# Mutational analysis of a minibinder against an SRPBCC family protein

The target was an SRPBCC family protein from Actinomycetota.

Target sequence: MTDPGSHGGTGSHDGAGSYDGTLERTATGGTIRFERHLRFPVAAVWDAITNPERLADWWLPFDADITVDLREGGEMVFTSRSGEPGPMSATVLRVEAPVLFEHTHIVAGSTLLWELEAADDGCVLRLTQHVDDVAAAVDGCWVVGLHTSLARLAPALSGSPVPWDWDAFAAARVHYAAIGAAAAEPGS

Starting binder sequence: GLSEEEKEKIKETDFMLSVNLSHLRDLVKKQKKGEKLEEDPVDVIKAAAKLAKKASEKNKEKFKEVLSDYIKDNNADELIKYLEELD

Predicted structure:
């Protein structure tokens, strides 16, 4: 049994990226980046991020029926089983199996880019979200949502999915609010 | 009519309102069990109220139902005053 990002839980002793997302402001918006070290092969991680039956285990804070037409221009559709929220969709932008997957997001104008790299004992997953407004993405808890979803990925890969963790969500909200405030300081 | 951009922002808002309402339900459940809360339900309600102003009519109504239930079980005078001034 392995945990998501399990080679230390937080921060790597070998100096590789951290478990927590990072925020970078740019002239036209910004990026939010996560790096997770998973003790699963690239092919398994690829299946978890592209296969709708696997995505249903970890991606969303609600139970959903998911469909994915995994090709450039294909549609991803997420339908809540409770009827709330209403249906959502995204468009597949790029697919280079098994290492690169890019699609749009419910945040208007935003894209998500998934990159997988084989490592000695598993896979390095890198997720980049491009947003028009980093402060809005932090204030709207989109960064917090990604953080919380990604924590569920390794349990899903192990075949033992876990429910959405609202305590972890609340803790991440505090964390990213502090980081977002520091990154957004005017006149620094 | 709403522009396509406005429609997409409403969907984005509805999603995040739904997330906040789910968080609130979890906090209320823990409160009833006497568990320590990682966040004040009032702060989550205030965040949800701001989202509800720009949400679809269906989700504005959902927020009102959740708020009404919370008020029945809690002393909410200051929260009610805050919400009235927000409008």
């Amino acid at each position: 049994m392995t945990d998501p990002g399990s080679h230390g839980g937080t921060g790597s002793h070998d100096g590789a990226g951290s478990y927590d997302g990072t925020l970078e402001r740019t002239a036209t918006g910004g990026t939010i980046r996560f790096e997770r070290h998973l003790r699963f092969p690239v092919a398994a991680v690829w299946d978890a991020i592209t296969n709708p039956e696997r995505l249903a285990d970890w991606w969303l804070p609600f139970d959903a029926d998911i469909t994915v037409d995994l090709r450039e221009g294909g549609e991803m559709v997420f339908t809540s089983r409770s009827g709330e929220p209403g249906p959502m969709s995204a468009t597949v932008l790029r697919v280079e199996a098994p290492v690169l997957f890019e699609h749009t997001h419910i945040v208007a104008g935003s894209t998500l880019l998934w990159e997988l790299e084989a490592a000695d004992d598993g896979c390095v997953l890198r997720l980049t979200q491009h947003v028009d407004d980093v402060a809005a993405a932090v204030d709207g808890c989109w960064v917090v949502g990604l953080h919380t979803s990604l924590a569920r990925l390794a349990p899903a890969l192990s075949g033992s999915p876990v429910p959405w963790d609202w305590d972890a969500f609340a803790a991440a909200r505090v964390h990213y609010a502090a980081i977002g405030a520091a990154a957004a300081e005017p006149g620094s | 009519g709403l522009s396509e951009e406005e429609k997409e922002k409403i969907k984005e808002t509805d999603f995040m309102l739904s997330v906040n309402l789910s968080h609130l339900r979890d906090l209320v459940k823990k409160q009833k069990k006497g568990e320590k809360l990682e966040e004040d339900p009032v702060d989550v309600i205030k965040a949800a109220a701001k989202l509800a102003k720009k949400a679809s009519e269906k989700n504005k109504e959902k927020f009102k139902e959740v708020l009404s239930d919370y008020i029945k079980d809690n002393n909410a005078d200051e929260l009610i005053k805050y919400l009235e001034e927000l409008d």

Nothing was measured experimentally; all structures and effects on binding were predicted by computation.

1. The first design introduced Glu12Gln and Asn59Leu into the starting binder. Glu12, in helix 1, lay against target Val107 and Trp142 and hydrogen-bonded to the backbone of Ala108, while Asn59, in helix 3, grazed target Glu84. The calculation strongly disfavored the pair, and the starting binder remained the parent. No reliable complex emerged, so contacts could not explain the loss.

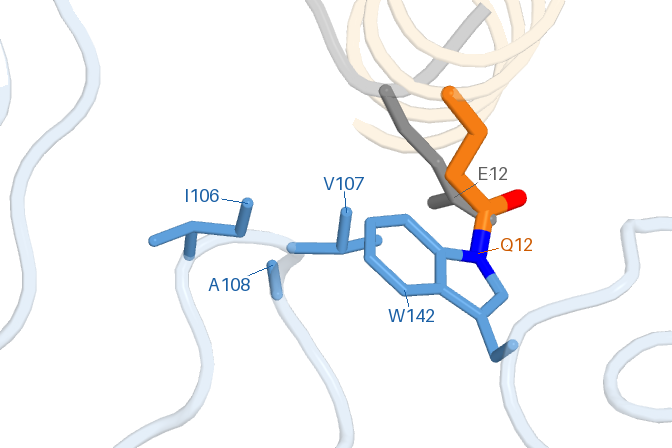
Glu12Gln beside target Val107, Ala108 and Trp142, with the old side chain in gray, the new one in orange and target residues in blue. Here and below, any dashes link polar atoms that lie close in one sampled model; the text counts only contacts that most of the models share.

2. Leu21Asn was combined with Ala47Ser. Leu21, in helix 1, only brushed target Glu84, and Ala47, in helix 2, had no consistent partner. The design was predicted to bind more tightly and became the parent. Asn21 hydrogen-bonded to Glu84, which binder Ser18 now also touched, while Ser47 made no steady contact. An amide plausibly suited the carboxylate better than leucine did, although neither mutation was tested alone.

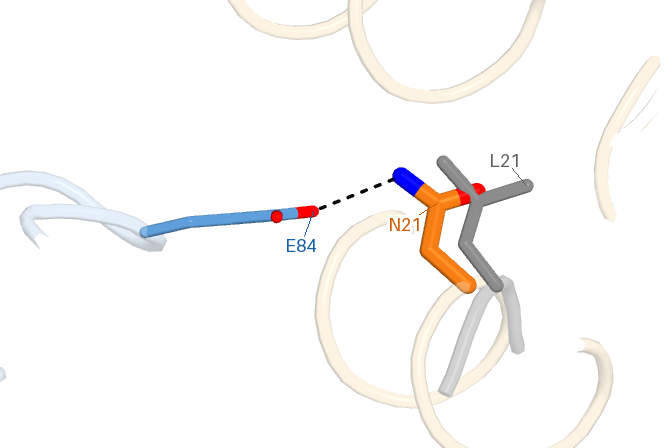
Leu21Asn beside target Glu84.

3. Met16Lys and Val19Ala both altered helix 1. Met16 had rested on target Gly140, Cys141 and Trp142, and Val19 on target Trp166 and Phe169. Predicted binding was far weaker, and the parent was kept. The binder could not be placed with confidence. A charge near the hydrophobic surface, reduced cover of the aromatic rings, or both may have been responsible.

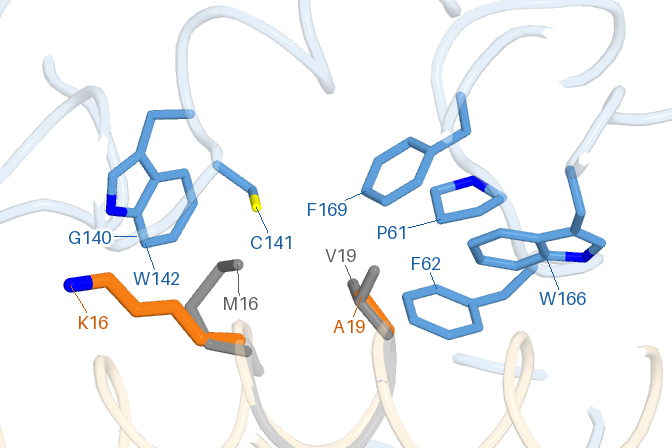
Val19Ala and Met16Lys laid onto the parent's pose, with target Gly140, Cys141, Trp142, Trp166 and Phe169.

4. Met16Gln alone replaced the methionine lying against target Gly140, Cys141 and Trp142. The calculation favored this mutation, and it was carried forward. Gln16 retained only the Trp142 contact, while binder Phe15 gained one with target Leu60. The contacts did not readily explain the gain, though a neutral polar side chain may have suited a partly exposed site.

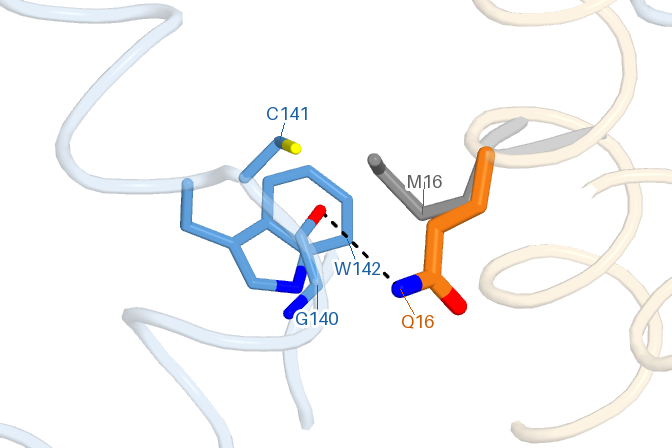
Met16Gln with target Gly140, Cys141 and Trp142.

5. Ser18His and Asp26His placed two histidines on helix 1. Ser18 had touched target Glu84 and Pro85, and Asp26 lay on target Trp166, close to the like charge of Asp167. Predicted binding was essentially unchanged, so the parent stood. His18 added target Phe62 and His26 hydrogen-bonded to Asp167, but binder Asn21 and Arg25 lost their polar links to Glu84. Gains and losses may have cancelled.

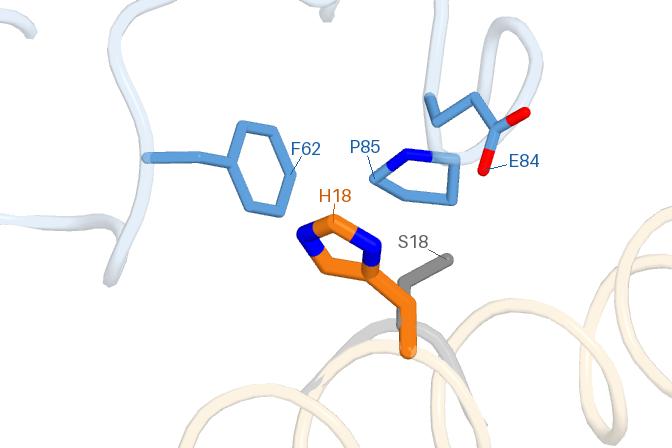
Ser18His with target Phe62, Glu84 and Pro85.

6. Phe15Tyr added a hydroxyl to a helix 1 ring nestled among target Leu60, Phe62, Met88, Ile106 and Trp142. The calculation showed no clear preference, and phenylalanine was retained. Tyr15 kept Phe62, Met88 and Trp142 but lost Leu60 and Ile106, suggesting that the latter contacts were dispensable.

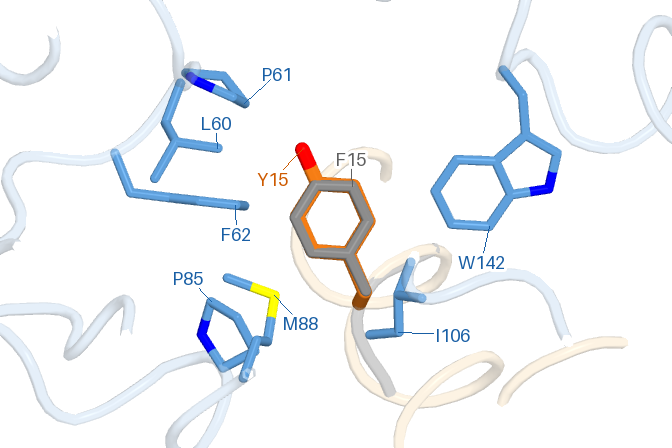
Phe15Tyr among target Leu60, Phe62, Met88, Ile106 and Trp142.

7. Glu12Asp shortened the side chain resting on target Val107 and Trp142, and Phe15His changed the ring in the target pocket around Phe62 and Met88. This design was predicted to bind much more weakly and was discarded. It gave no dependable bound structure. Histidine may have been too polar for the pocket, or aspartate too short to reach its partners.

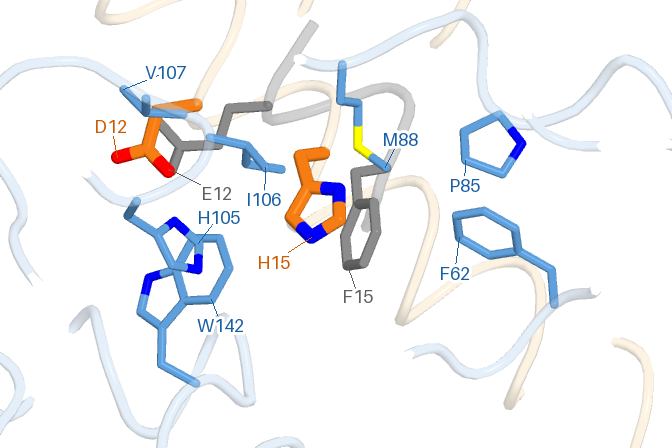
Phe15His and Glu12Asp with target Phe62, Met88, Val107 and Trp142.

8. Ser18Met was paired with His23Asn in helix 1. Ser18 had contacted target Glu84 and Pro85, while His23 lay on target Trp166 and hydrogen-bonded to Arg173. The pair was strongly disfavored by the calculation and was not kept. Met18 touched target Phe62 and Pro85, and Asn23 touched Trp166 and Phe169 without the hydrogen bond. Binder Asn21 and Arg25 also let go of Glu84, although Lys58 gained a salt bridge to it. Since those Glu84 links had been lost without net cost in design 5, the change at position 23 was a plausible but unproven cause.

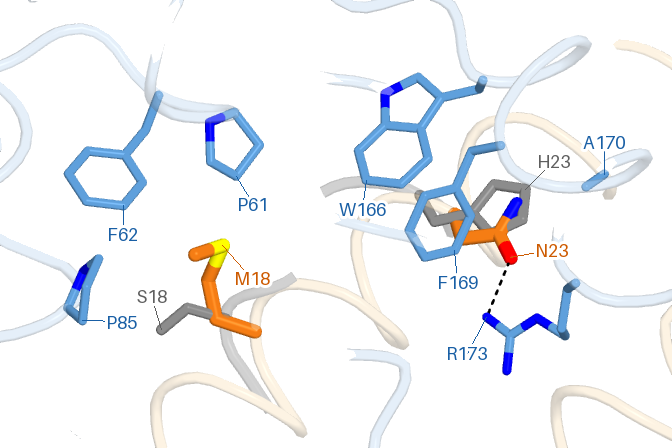
His23Asn and Ser18Met with target Phe62, Pro85, Trp166, Phe169 and Arg173.

9. Asp14Tyr and Val19Thr changed a helix 1 residue that skimmed target Pro85 and the valine against target Trp166 and Phe169. Much weaker binding was predicted, leaving the parent in place. No trustworthy pose was obtained. Threonine resembles valine in shape, so its hydroxyl may have been unwelcome against the aromatic rings, but Tyr14 could also have been responsible.

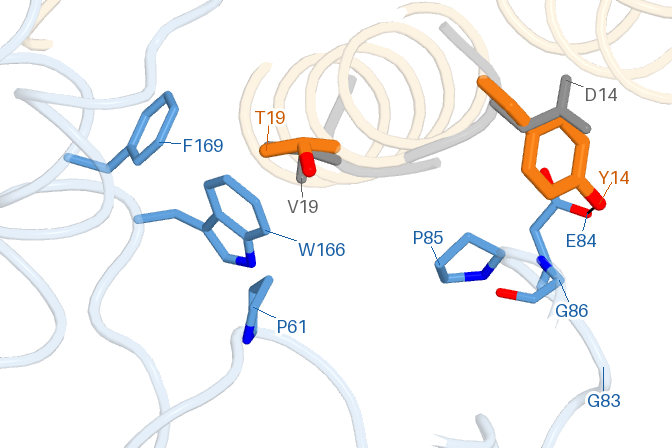
Val19Thr and Asp14Tyr with target Pro85, Trp166 and Phe169.

10. Glu12Ile replaced the glutamate on target Val107 and Trp142, and Val19Tyr enlarged the residue on target Trp166 and Phe169. The calculation heavily disfavored the design, which was dropped. Ile12 kept the same partners, and Tyr19 additionally reached target Pro61 and Trp164. The broader contact did not explain the loss; crowding by tyrosine or removal of the charge at position 12 might have contributed.

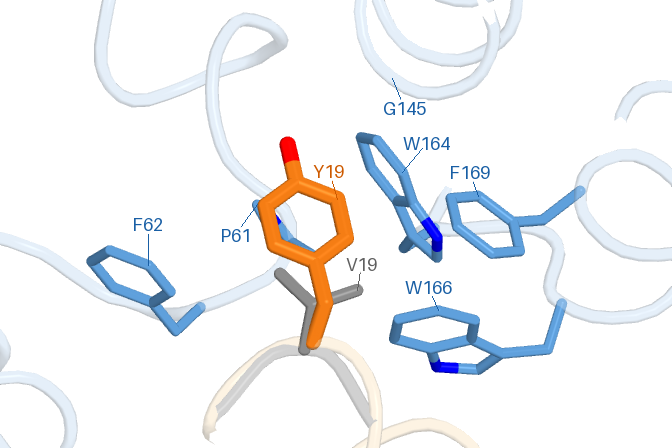
Val19Tyr with target Pro61, Trp164, Trp166 and Phe169.

11. Phe15Trp was combined with Asn20Leu. Phe15 had occupied the pocket of target Leu60, Phe62, Met88, Ile106 and Trp142, whereas Asn20, also in helix 1, had no stable contact. Tighter binding was predicted, and this design became the parent. Trp15 gave up Leu60 but added target Pro61, Pro85 and Cys141, and Leu20 met target Phe169. Binder Gln16 gained a hydrogen bond to Trp142, while Asn21 lost its bond to target Glu84. Greater nonpolar burial probably helped, although this design alone could not apportion the credit.

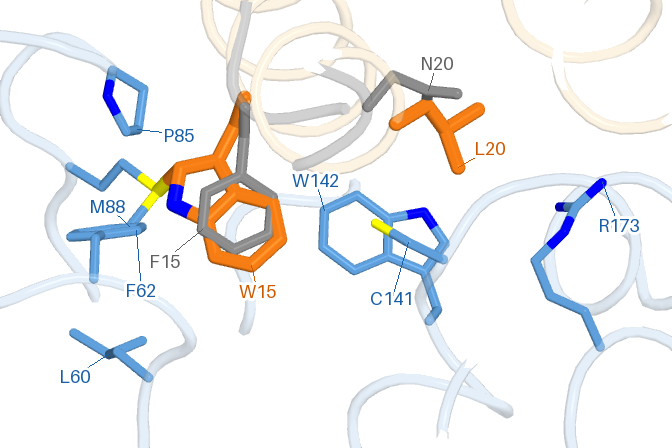
Phe15Trp and Asn20Leu with target Phe62, Met88, Cys141, Trp142 and Arg173.

12. Trp15Tyr and Gln16Ala reduced both the ring in that pocket and the glutamine that touched target Cys141 and hydrogen-bonded to Trp142. Predicted binding scarcely moved, and the parent was retained. Tyr15 lost target Pro61 and Cys141, and Ala16 touched only Trp142. Neither the indole nor the glutamine's hydrogen bond therefore appeared essential.

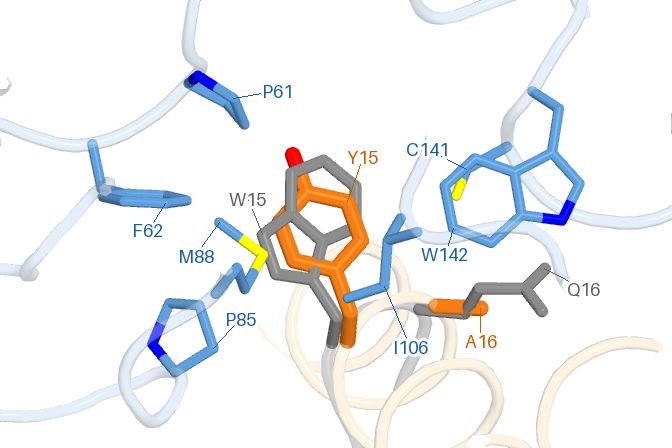
Trp15Tyr and Gln16Ala with target Pro61, Phe62, Met88, Cys141 and Trp142.

13. Trp15Met alone removed the ring that contacted target Pro61, Phe62, Pro85, Met88, Ile106, Cys141 and Trp142. The calculation placed the design about level with the parent, which was kept. Met15 still reached Phe62, Pro85, Met88 and Trp142, and binder Gln16 gained a hydrogen bond to the Cys141 backbone. The pocket apparently needed hydrophobic bulk more than aromaticity.

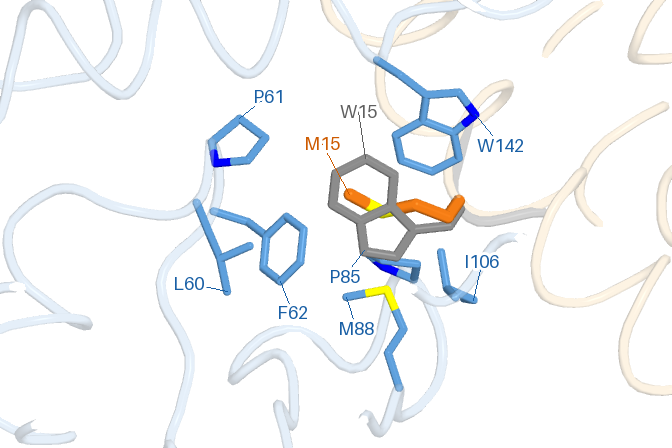
Trp15Met among target Phe62, Pro85, Met88 and Trp142.

14. Trp15Met was repeated in the same pocket together with Leu20Gln, which replaced the leucine on target Phe169. The design was predicted to bind more weakly and was set aside. Met15 held target Pro61, Phe62, Met88 and Trp142, while Gln20 traded Phe169 for a hydrogen bond to target Arg173. Binder Gln16 and Val19 both lost target Cys141. Because Trp15Met alone had been neutral, the loss pointed to position 20, where a hydrogen bond seemed a poor substitute for nonpolar packing.

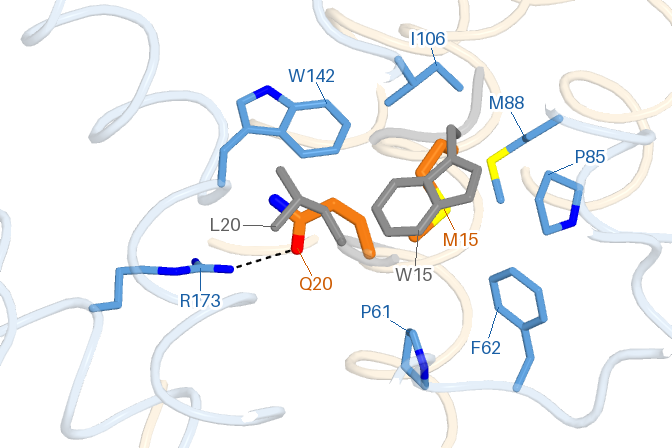
Trp15Met and Leu20Gln with target Phe62, Met88, Trp142 and Arg173.

15. Val44Met and Lys50Phe altered helix 2, where Val44 made marginal contact with target Arg173 and Lys50 formed a salt bridge with target Asp139. The calculation strongly disfavored the combination, and neither mutation was kept. Met44 reached target Trp166 and Phe169, Phe50 lay on target Ala136, Asp139 and Gly140, and the binder shifted. The lost charge pair or displacement by the added bulk may have outweighed the new packing.

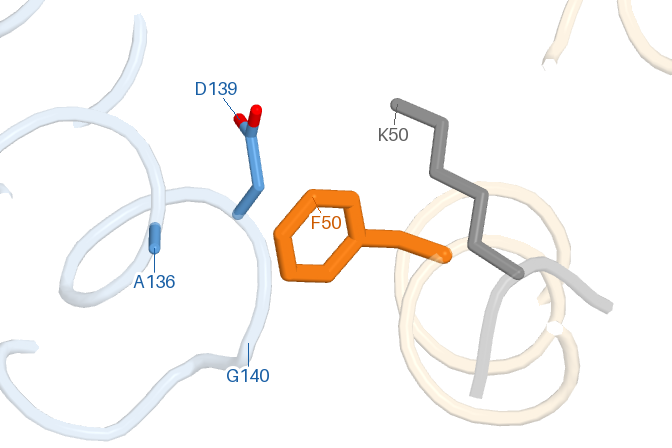
Lys50Phe with target Ala136, Asp139 and Gly140.

16. Glu39Leu and Asp43Gln removed two negative charges near target Arg173. Glu39, in a binder loop, had formed a salt bridge with it and touched target Ala170 and Val174, while Asp43, in helix 2, only grazed it. Predicted binding fell sharply, and the parent stood. Leu39 kept contact with Ala170 and Arg173, Gln43 stayed peripheral, and the binder moved. Charge pairing with Arg173 had probably helped to position it.

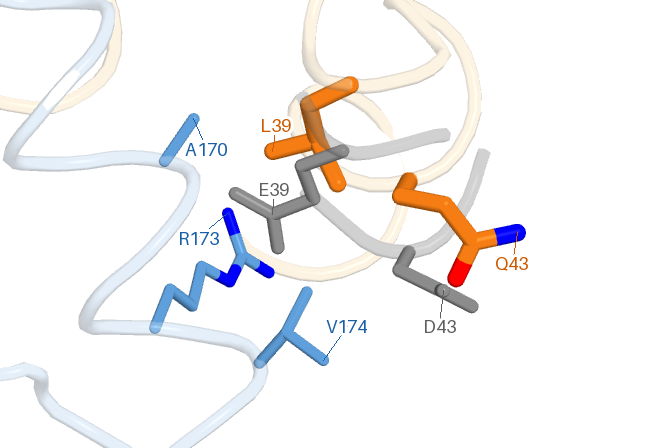
Glu39Leu and Asp43Gln with target Ala170, Arg173 and Val174.

Design 11 was the best overall and was predicted to bind far more tightly than the starting binder. It carried Phe15Trp, Met16Gln, Asn20Leu, Leu21Asn and Ala47Ser.

Final binder sequence: GLSEEEKEKIKETDWQLSVLNSHLRDLVKKQKKGEKLEEDPVDVIKSAAKLAKKASEKNKEKFKEVLSDYIKDNNADELIKYLEELD

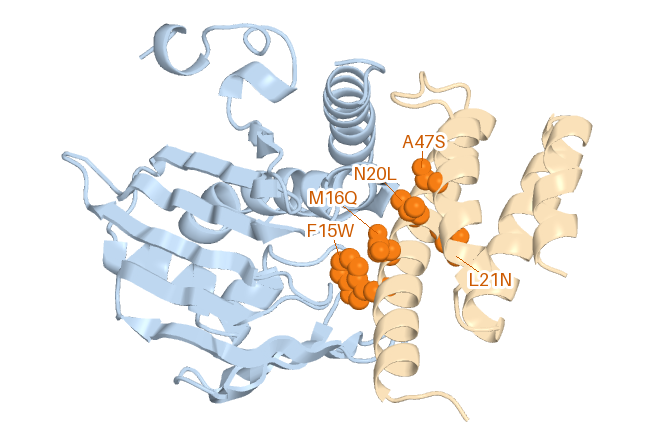
The final complex, with the target in pale blue, the binder in pale orange and side chains that differ from the start as orange spheres.

The predictions favored a binder whose helix 1 covered two hydrophobic patches on the target. In the pocket formed by Phe62, Met88 and Trp142, binder position 15 accepted Phe, Tyr, Trp or Met, and neighboring position 16 did well with neutral Gln or Ala. The patch at target Trp166 and Phe169 was best served by a compact Val19, a nonpolar Leu20 and His23. Around this core, the favored binder paired Lys30 with target Asp167, Glu39 with target Arg173, Lys50 with target Asp139, and Lys58 and Lys62 with target Glu84. Its Ser47 also hydrogen-bonded to Asp139 and Arg173.

The calculations disfavored designs that replaced binder Glu12, Val19 or His23, placed histidine at 15, lysine at 16 or glutamine at 20, or exchanged Glu39 or Lys50 for hydrophobic residues. All of these changes came in pairs, so their individual costs remained uncertain. Overall, the predictions favored well-fitted nonpolar side chains bordered by complementary charges, and additional contacts alone did not ensure a gain.